Substitutions in a nanobody directed at an HI0074 family protein

The target is a nucleotidyltransferase substrate binding protein of the HI0074 family from Eubacteriales, or possibly one domain of it, and the binder is a nanobody (VHH).

Target sequence: MKKYENFCKALGNLKIGTQLEPPYTIVEQTGIVGLFEICFEQSWKLMKELLELHGRHEASSGSPRQIIKIAFQSGMITDEDAWLELLEVRNLLAHTYSDEQTLDSIRKIKADFVSVFEKLKNEIDDNWLL

Starting nanobody sequence: QVQLQESGGGLVQAGGSLRLSCTYSGQLFGSGYMGWFRQAPGKERETVATIKRHNGRTQYADAVKGRFTISRDNAKDTVYLEMNSLKPEDTAVYYCASLRNYDGELIPLNWGQGTQVTVSS

Predicted structure:
């Protein structure tokens, strides 16, 4: 499945970027943030497609927030609050923000969000690929 | 709604062979695996074999290893159990199921109605 392969590649790239340690250069900060944004976009679009393929037709017109809700209701994700936090951080990073907000986001990406993406990858590999 | 339908059961002499089929209709929502189970009279239902739908990876109960083969044909929405060297101990109602992996444990989500396999001596 192409979207699954794309998500796995995006997650792999993000994991490489999160091996960097502070203090970060501006290029490193931008790189980690960009890799996270790509990984998030790939993840919710993958969930959308899989939910559609598995008969959840309401996913076809769903926003990222709606897809997260449907995925939680469907058991594809088990921690809805973690995914809503992912969405909040993605939305924060889409606007002008302070250096402190950027560094705080990177800390969350490294500490929590990579693990959340990894759980999704394993769940999809186990139960959702056709 | 998901429906699973088994076929291929019957009476066979010890040492004989049977092939069970399970055709499913509807969406196998979140079920990454299919499996065959059996229940002999007075006994608990037990796992016989499981198969991962995406890549065909299999697992077997020790009692059937080397004698039974699970396979799938995703294009036909069908799972098979090829049973060779049958023994009277294999006599049971055989059930097809769709399964989901919950943290390393395969949990059945949908069951077929079962097909009787009887192995006579």
């Amino acid at each position: 499945m192409k979207k699954y392969e794309n998500f796995c590649k995006a997650l792999g790239n993000l994991k490489i970027g999160t091996q960097l340690e502070p203090p970060y250069t501006i290029v490193e900060q931008t790189g980690i943030v960009g890799l996270f944004e790509i990984c998030f976009e790939q993840s919710w679009k993958l969930m959308k497609e899989l939910l559609e393929l598995h008969g959840r037709h309401e996913a076809s017109s769903g926003s990222p927030r709606q897809i997260i809700k449907i995925a939680f209701q469907s058991g594809m994700i088990t921690d809805e609050d973690a995914w809503l936090e992912l969405l909040e951080v993605r939305n924060l990073l889409a606007h002008t923000y302070s250096d402190e907000q950027t560094l705080d986001s990177i800390r969350k990406i490294k500490a929590d969000f990579v693990s959340v993406f990894e759980k999704l990858k394993n769940e999809i590999d186990d139960n959702w690929l056709l | 709604q998901v429906q699973l339908q088994e076929s291929g059961g019957g009476l066979v002499q010890a040492g004989g062979s049977l092939r069970l089929s399970c055709t499913y209709s509807g969406q196998l929502f979140g079920s990454g695996y299919m499996g065959w189970f059996r229940q002999a009279p007075g006994k608990e239902r037990e796992t016989v074999a499981t198969i991962k739908r995406h890549n065909g990876r299999t697992q077997y109960a020790d009692a059937v290893k080397g004698r039974f083969t699970i396979s799938r044909d995703n294009a036909k929405d069908t799972v098979y159990l090829e049973m060779n060297s049958l023994k009277p101990e294999d006599t049971a109602v055989y059930y097809c199921a769709s399964l989901r992996n919950y943290d390393g444990e395969l949990i059945p989500l949908n069951w077929g109605q079962g097909t009787q396999v009887t192995v006579s001596s």

The modelled site draws on three stretches of the target: H54, G55 and R56; S74 and G75; and the C-terminal residues E123 and D125 through L130. G55, R56, G75, L129 and L130 lie in loops, and the others in helices. The surface thus offers acidic side chains, aromatic and aliphatic groups, and backbone atoms capable of hydrogen bonding.

All structures here are generated by a model, and all effects on binding are predicted from them, not measured. Residues are numbered sequentially along each chain, without an antibody numbering scheme, and CDR1, CDR2 and CDR3 denote the nanobody's three binding loops. Each variant is made from, and compared with, the best design so far. At the outset this is the starting nanobody, which cannot be placed on the target with confidence.

(1) S31G, in CDR1, is disfavored by the calculation. Neither the starting design nor the variant has a reliable bound position, so no contact accounts for the difference. Replacing serine with glycine removes a hydroxyl group and generally loosens the backbone, which could make the loop more costly to order. S31 is retained.

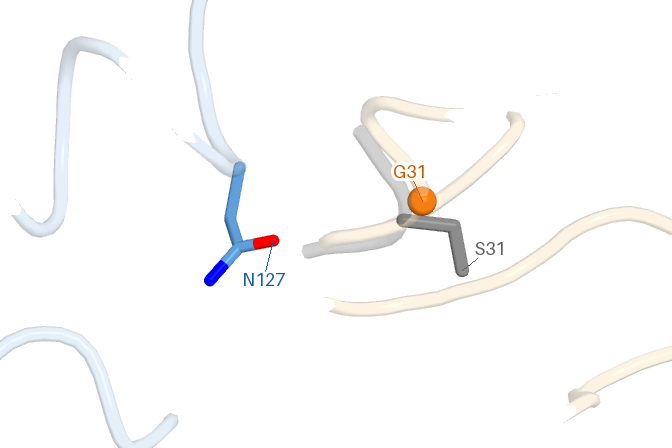
The S31G substitution near target N127, with the old side chain in gray, the new one in orange and the target in blue. The close-ups each come from a single predicted structure, whose polar contacts are dashed; the text follows the consensus of the predictions, so the two can differ.

(2) With L28Y and G32S in CDR1 and R53K in CDR2, predicted affinity falls. The variant introduces an aromatic ring, gives a glycine position a small polar side chain and exchanges one positive group for another. Its placement on the target remains uncertain, and the effects of the three substitutions cannot be separated. None is carried forward.

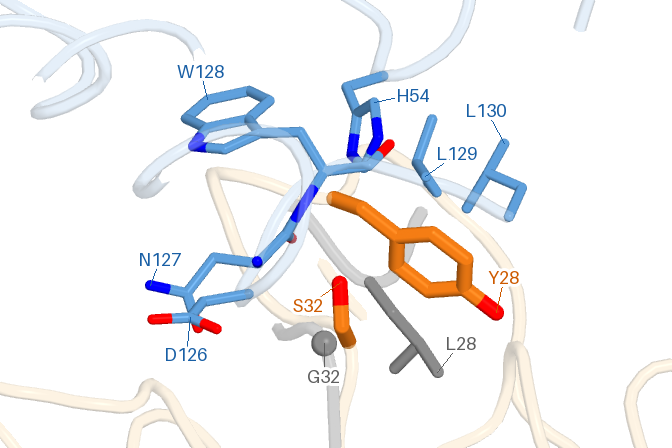
G32S and L28Y, shown with target H54 and D126 through L130.

(3) N101K, in CDR3, is predicted to be beneficial. The nanobody now adopts a well-defined position, in which K101 lies against target D126 and forms a hydrogen bond through its backbone to target N127. Lysine is longer than asparagine and positively charged, so it plausibly suits the acidic stretch formed by target E123, D125 and D126, although it makes no salt bridge in the model. This variant becomes the best design so far.

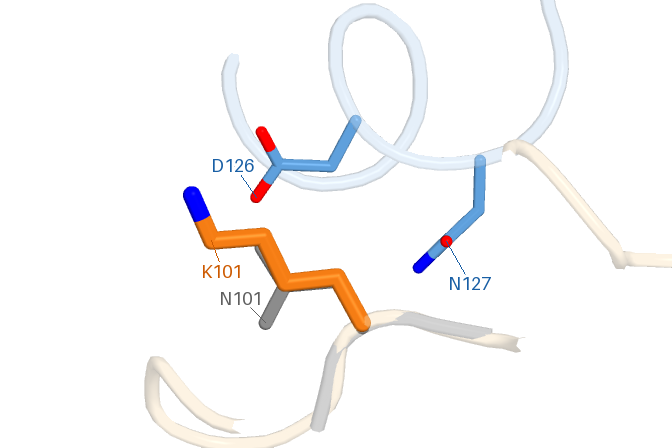
N101K beside target D126 and N127.

(4) The CDR1 substitution G30F gives a much poorer predicted binder. G30 makes only glancing contact with target H54, N127 and W128, yet with phenylalanine in its place the complex is no longer modelled reliably. A likely reading is that there is too little room for a bulky ring, or that the loop needs a backbone conformation that glycine adopts easily. Light contact evidently need not mean that a position is free to vary, and G30 stays.

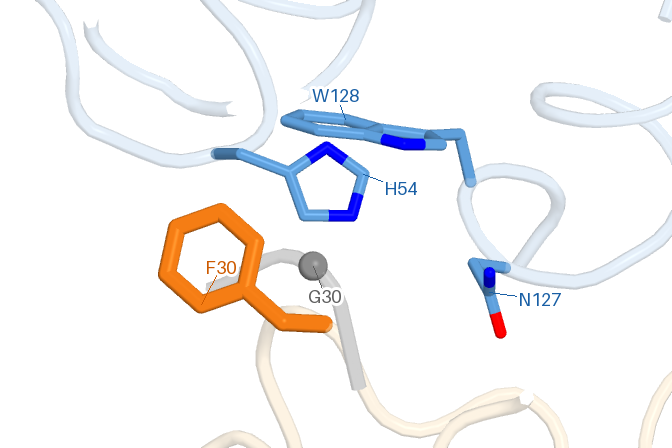
G30F with target H54, N127 and W128.

(5) F29I, also in CDR1, is predicted to be about neutral. F29 rests against target H54, R56, S74 and W128, whereas the smaller isoleucine keeps only the contact with W128. Binder R100 also loses its hydrogen bond to the backbone of target G75. That these losses cost so little suggests that a branched hydrophobic side chain against the tryptophan can stand in for the ring. With no clear gain, the best design so far keeps F29.

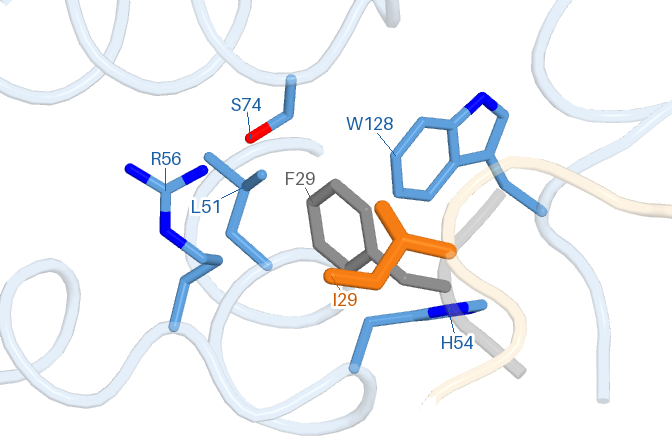
F29I among target L51, H54, R56, S74 and W128.

(6) Predicted affinity falls sharply with Y33N in CDR1. The tyrosine only brushes target D126 and N127, but the asparagine variant has no dependable binding geometry. Such light contacts do not explain so large a loss. The ring may instead help to support the binding loops, a role that a small polar side chain would fill poorly. The substitution is discarded.

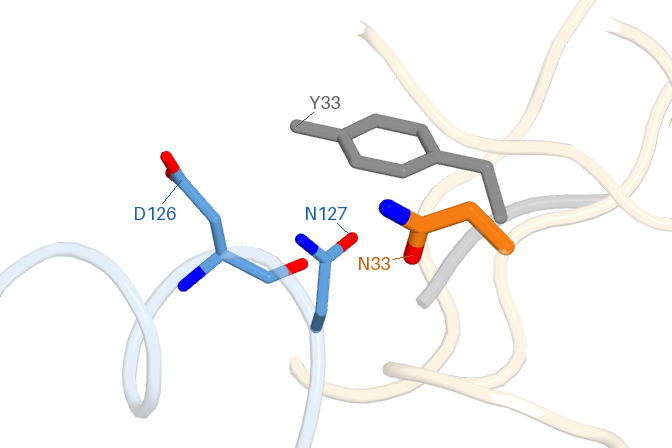
Y33N near target D126 and N127, with the variant laid onto the earlier design's pose.

(7) The combination of G30L and S31K in CDR1 with R53P in CDR2 is strongly disfavored by the calculation. All three original residues graze the target: G30 at target H54, N127 and W128, S31 at target N127, and R53 at target L130. After substitution, the model finds no convincing placement. Loss of glycine 30 is a plausible cause in view of variant 4, but proline could also distort CDR2, and a contribution from the lysine cannot be excluded. The best design so far is unchanged.

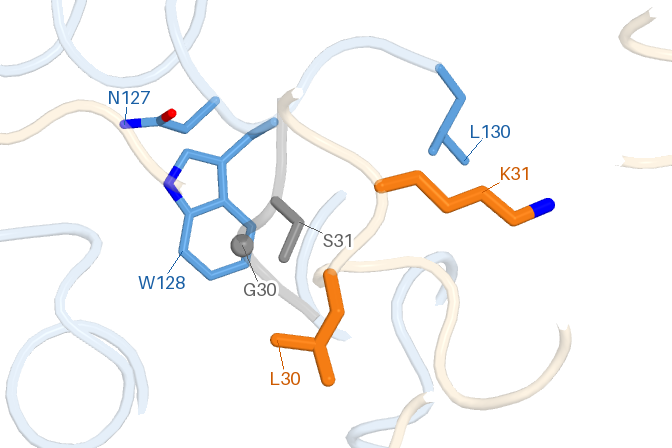
G30L and S31K with target N127, W128 and L130, the variant being superimposed on the earlier design's pose.

(8) R100T, in CDR3, is predicted to be deleterious. R100 forms a salt bridge with target E123, donates a hydrogen bond to the backbone of target G75 and lies along target N127. Threonine replaces these interactions with a hydrogen bond to N127. The short, neutral side chain cannot pair with the glutamate, and its new bond apparently does not compensate. R100 is kept.

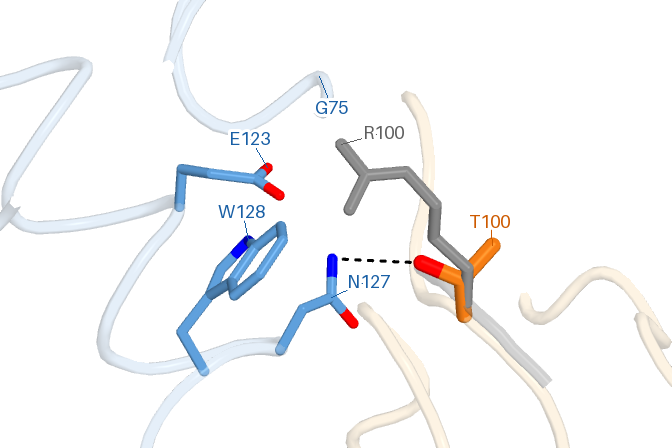
R100T with target G75, E123, N127 and W128.

(9) With Y102T in CDR3, predicted affinity rises. Neither tyrosine nor threonine makes a persistent contact with the target, and the hydrogen bond from binder R100 to the backbone of target G75 is lost, so the contacts do not explain the gain. An indirect effect on the shape of CDR3, next to R100 and K101, is possible. The best design so far now carries N101K and Y102T.

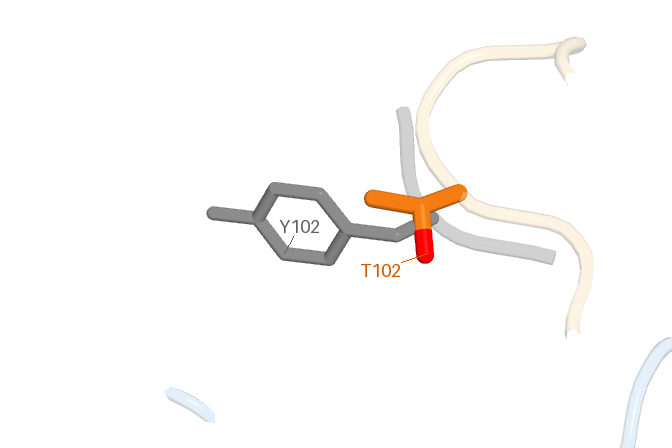
Y102T, with no target residue close enough to be drawn.

(10) A variant combining F29I in CDR1 with K101N and T102V in CDR3 is a far poorer predicted binder. I29 stays against target H54 and W128 but gives up target R56 and S74. N101 preserves the contact with target D126 and the backbone hydrogen bond to target N127, while V102, like threonine, has no lasting contact. Binder R100 even regains its bond to target G75. Because F29I alone is about neutral in variant 5, suspicion falls on the CDR3 changes, although this variant isolates neither. All three substitutions are dropped.

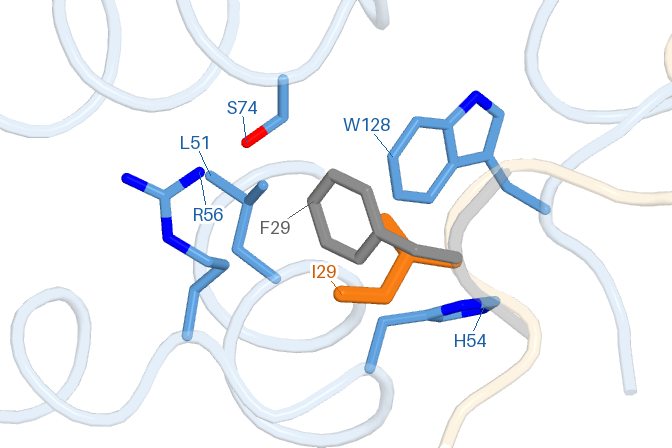
The F29I substitution of variant 10, with target L51, H54, R56, S74 and W128.

(11) K101N alone, which restores the starting residue at this CDR3 position, is predicted to be strongly deleterious. Asparagine keeps the packing against target D126 and the backbone hydrogen bond to target N127, and it adds a hydrogen bond to D126. Binder K52 also gains a salt bridge with that aspartate. These added contacts do not account for the loss. Together with variant 3, the result suggests that the charge or length of lysine matters near this acidic stretch, and K101 is retained.

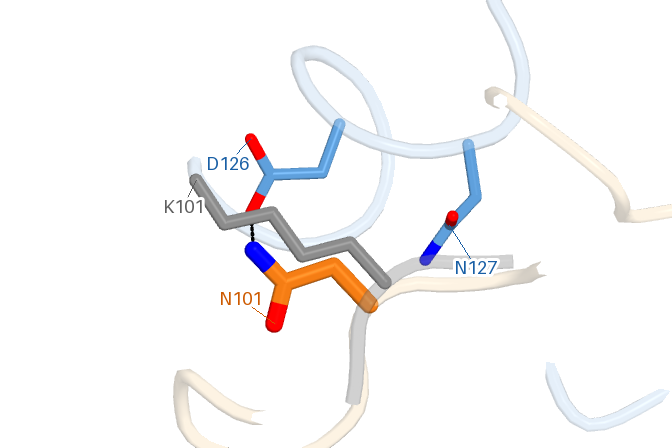
K101N beside target D126 and N127.

(12) K52N, in CDR2, causes predicted affinity to fall steeply. K52 engages target D125 through both a salt bridge to its side chain and a hydrogen bond to its backbone. With asparagine, the nanobody no longer settles into a reliable position. The shorter, uncharged amide presumably cannot replace lysine as an anchor on this aspartate, so K52 remains.

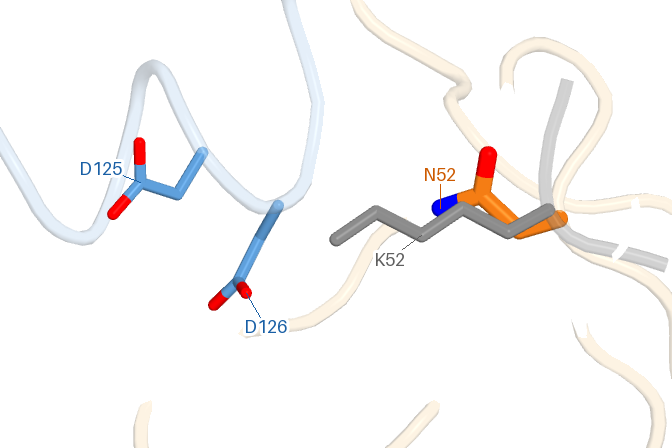
K52N with target D125 and D126.

(13) The calculation strongly disfavors F29L and G30K in CDR1 combined with R100E in CDR3. Of the target residues met by F29, leucine retains only H54, and K30 now lies against target W128. E100 loses the salt bridge with target E123 and scarcely reaches target N127. Placing a negative charge near E123 is probably unfavorable, but loss of the glycine and of the contact between position 29 and the tryptophan may also contribute. The variant is not kept.

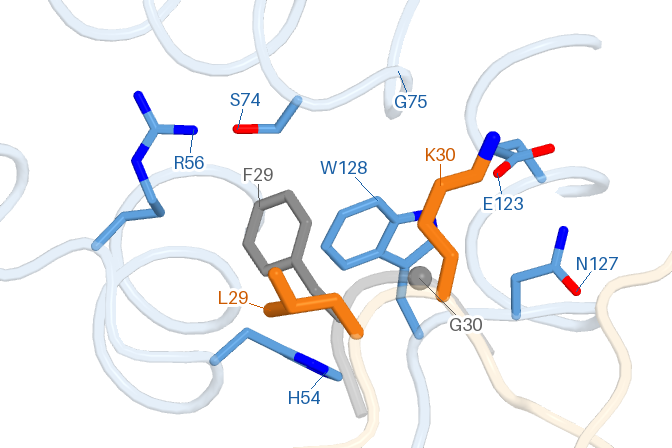
G30K and F29L with target H54, R56, S74, G75, E123, N127 and W128.

(14) G30E and Y33D in CDR1, together with R100Y in CDR3, yield a much poorer predicted binder. Beforehand, G30 and Y33 touch the target lightly and R100 pairs with target E123; afterwards, no trustworthy complex is obtained. Adding two carboxylates and removing an arginine would be expected to oppose binding to an acidic site. Each position also suffers from a single uncharged replacement (variants 4, 6 and 8), so charge need not be the whole explanation. None of these substitutions is adopted.

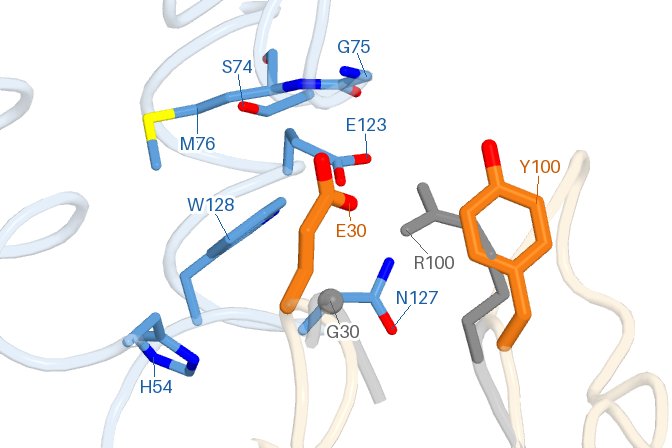
R100Y and G30E, laid onto the earlier design's pose, with target residues including H54, G75, E123, N127 and W128.

(15) F29T in CDR1, K52R in CDR2 and R100S in CDR3 are jointly predicted to be highly deleterious. R52 reproduces both interactions of lysine with target D125. T29 contacts only target W128, and S100 trades the salt bridge with target E123 for a hydrogen bond to target N127, which also gains a bond from the backbone of binder G32. The change at position 100 resembles that in variant 8, and threonine offers less hydrophobic surface at position 29. Either could contribute, while the effect of K52R alone remains unknown. The best design so far stands.

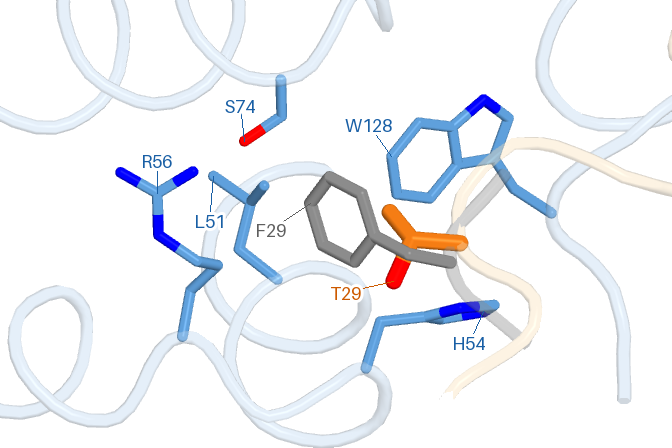
F29T among target L51, H54, R56, S74 and W128.

(16) The CDR1 combination F29I, S31V and Y33F is favored by the calculation. I29 again keeps only the contact with target W128. Where S31 merely grazes target N127, V31 forms a backbone-to-backbone hydrogen bond with it, and the backbone of binder L28 gains a hydrogen bond to target H54. F33 brushes target D126 and N127 as tyrosine does, suggesting that the hydroxyl group is dispensable. Since both new bonds use the binder's main chain, the substitutions may act by seating CDR1 differently, but no single one can be credited. All three are carried forward.

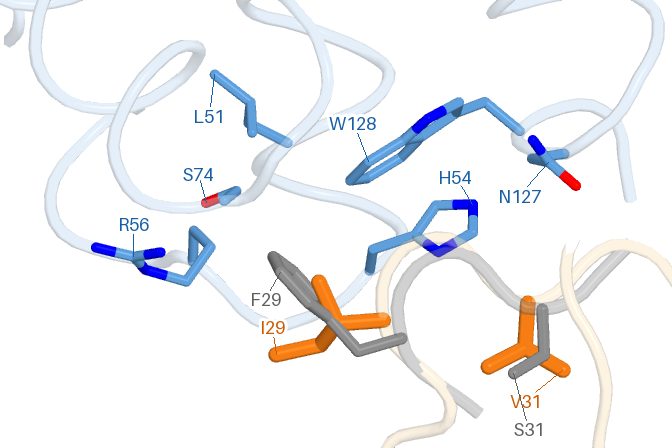
F29I and S31V with target L51, H54, R56, S74, N127 and W128.

The best design overall is variant 16, which differs from the starting nanobody by F29I, S31V, Y33F, N101K and Y102T. It is a far better predicted binder than the starting design, and its interface is modelled with confidence.

Final nanobody sequence: QVQLQESGGGLVQAGGSLRLSCTYSGQLIGVGFMGWFRQAPGKERETVATIKRHNGRTQYADAVKGRFTISRDNAKDTVYLEMNSLKPEDTAVYYCASLRKTDGELIPLNWGQGTQVTVSS

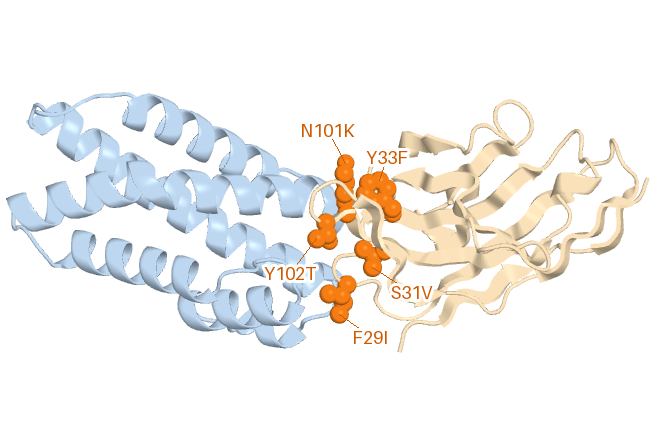
The whole final complex, with the target in pale blue, the binder in pale orange and the side chains that differ from the start as orange spheres.

The predictions favor long, positively charged side chains facing the target's acidic C-terminal stretch. Binder K52 pairs with target D125, binder R100 pairs with target E123, and binder K101 rests on target D126 while its backbone bonds to target N127. A shorter, neutral replacement at each position lowers predicted affinity, even where it creates a new hydrogen bond. By contrast, the bond from R100 to target G75 appears dispensable. The binder's own H54, which is never varied, lies against target L129 and bonds to the backbone of target L130.

In CDR1, the predictions favor a close backbone fit, with binder L28 and G30 bonding to target H54 and binder V31 to target N127. The preferred loop has a hydrophobic residue at position 29 against target W128, glycine at 30 and an aromatic ring at 33, with valine at 31 supported only in combination with I29 and F33. In CDR3, threonine is preferred to tyrosine at 102 despite making no steady contact. The changes to avoid, on these calculations, are a bulky residue at 30, a small polar one at 33, loss of the basic side chain at 52, 100 or 101 and, less certainly, added acidic residues facing the site.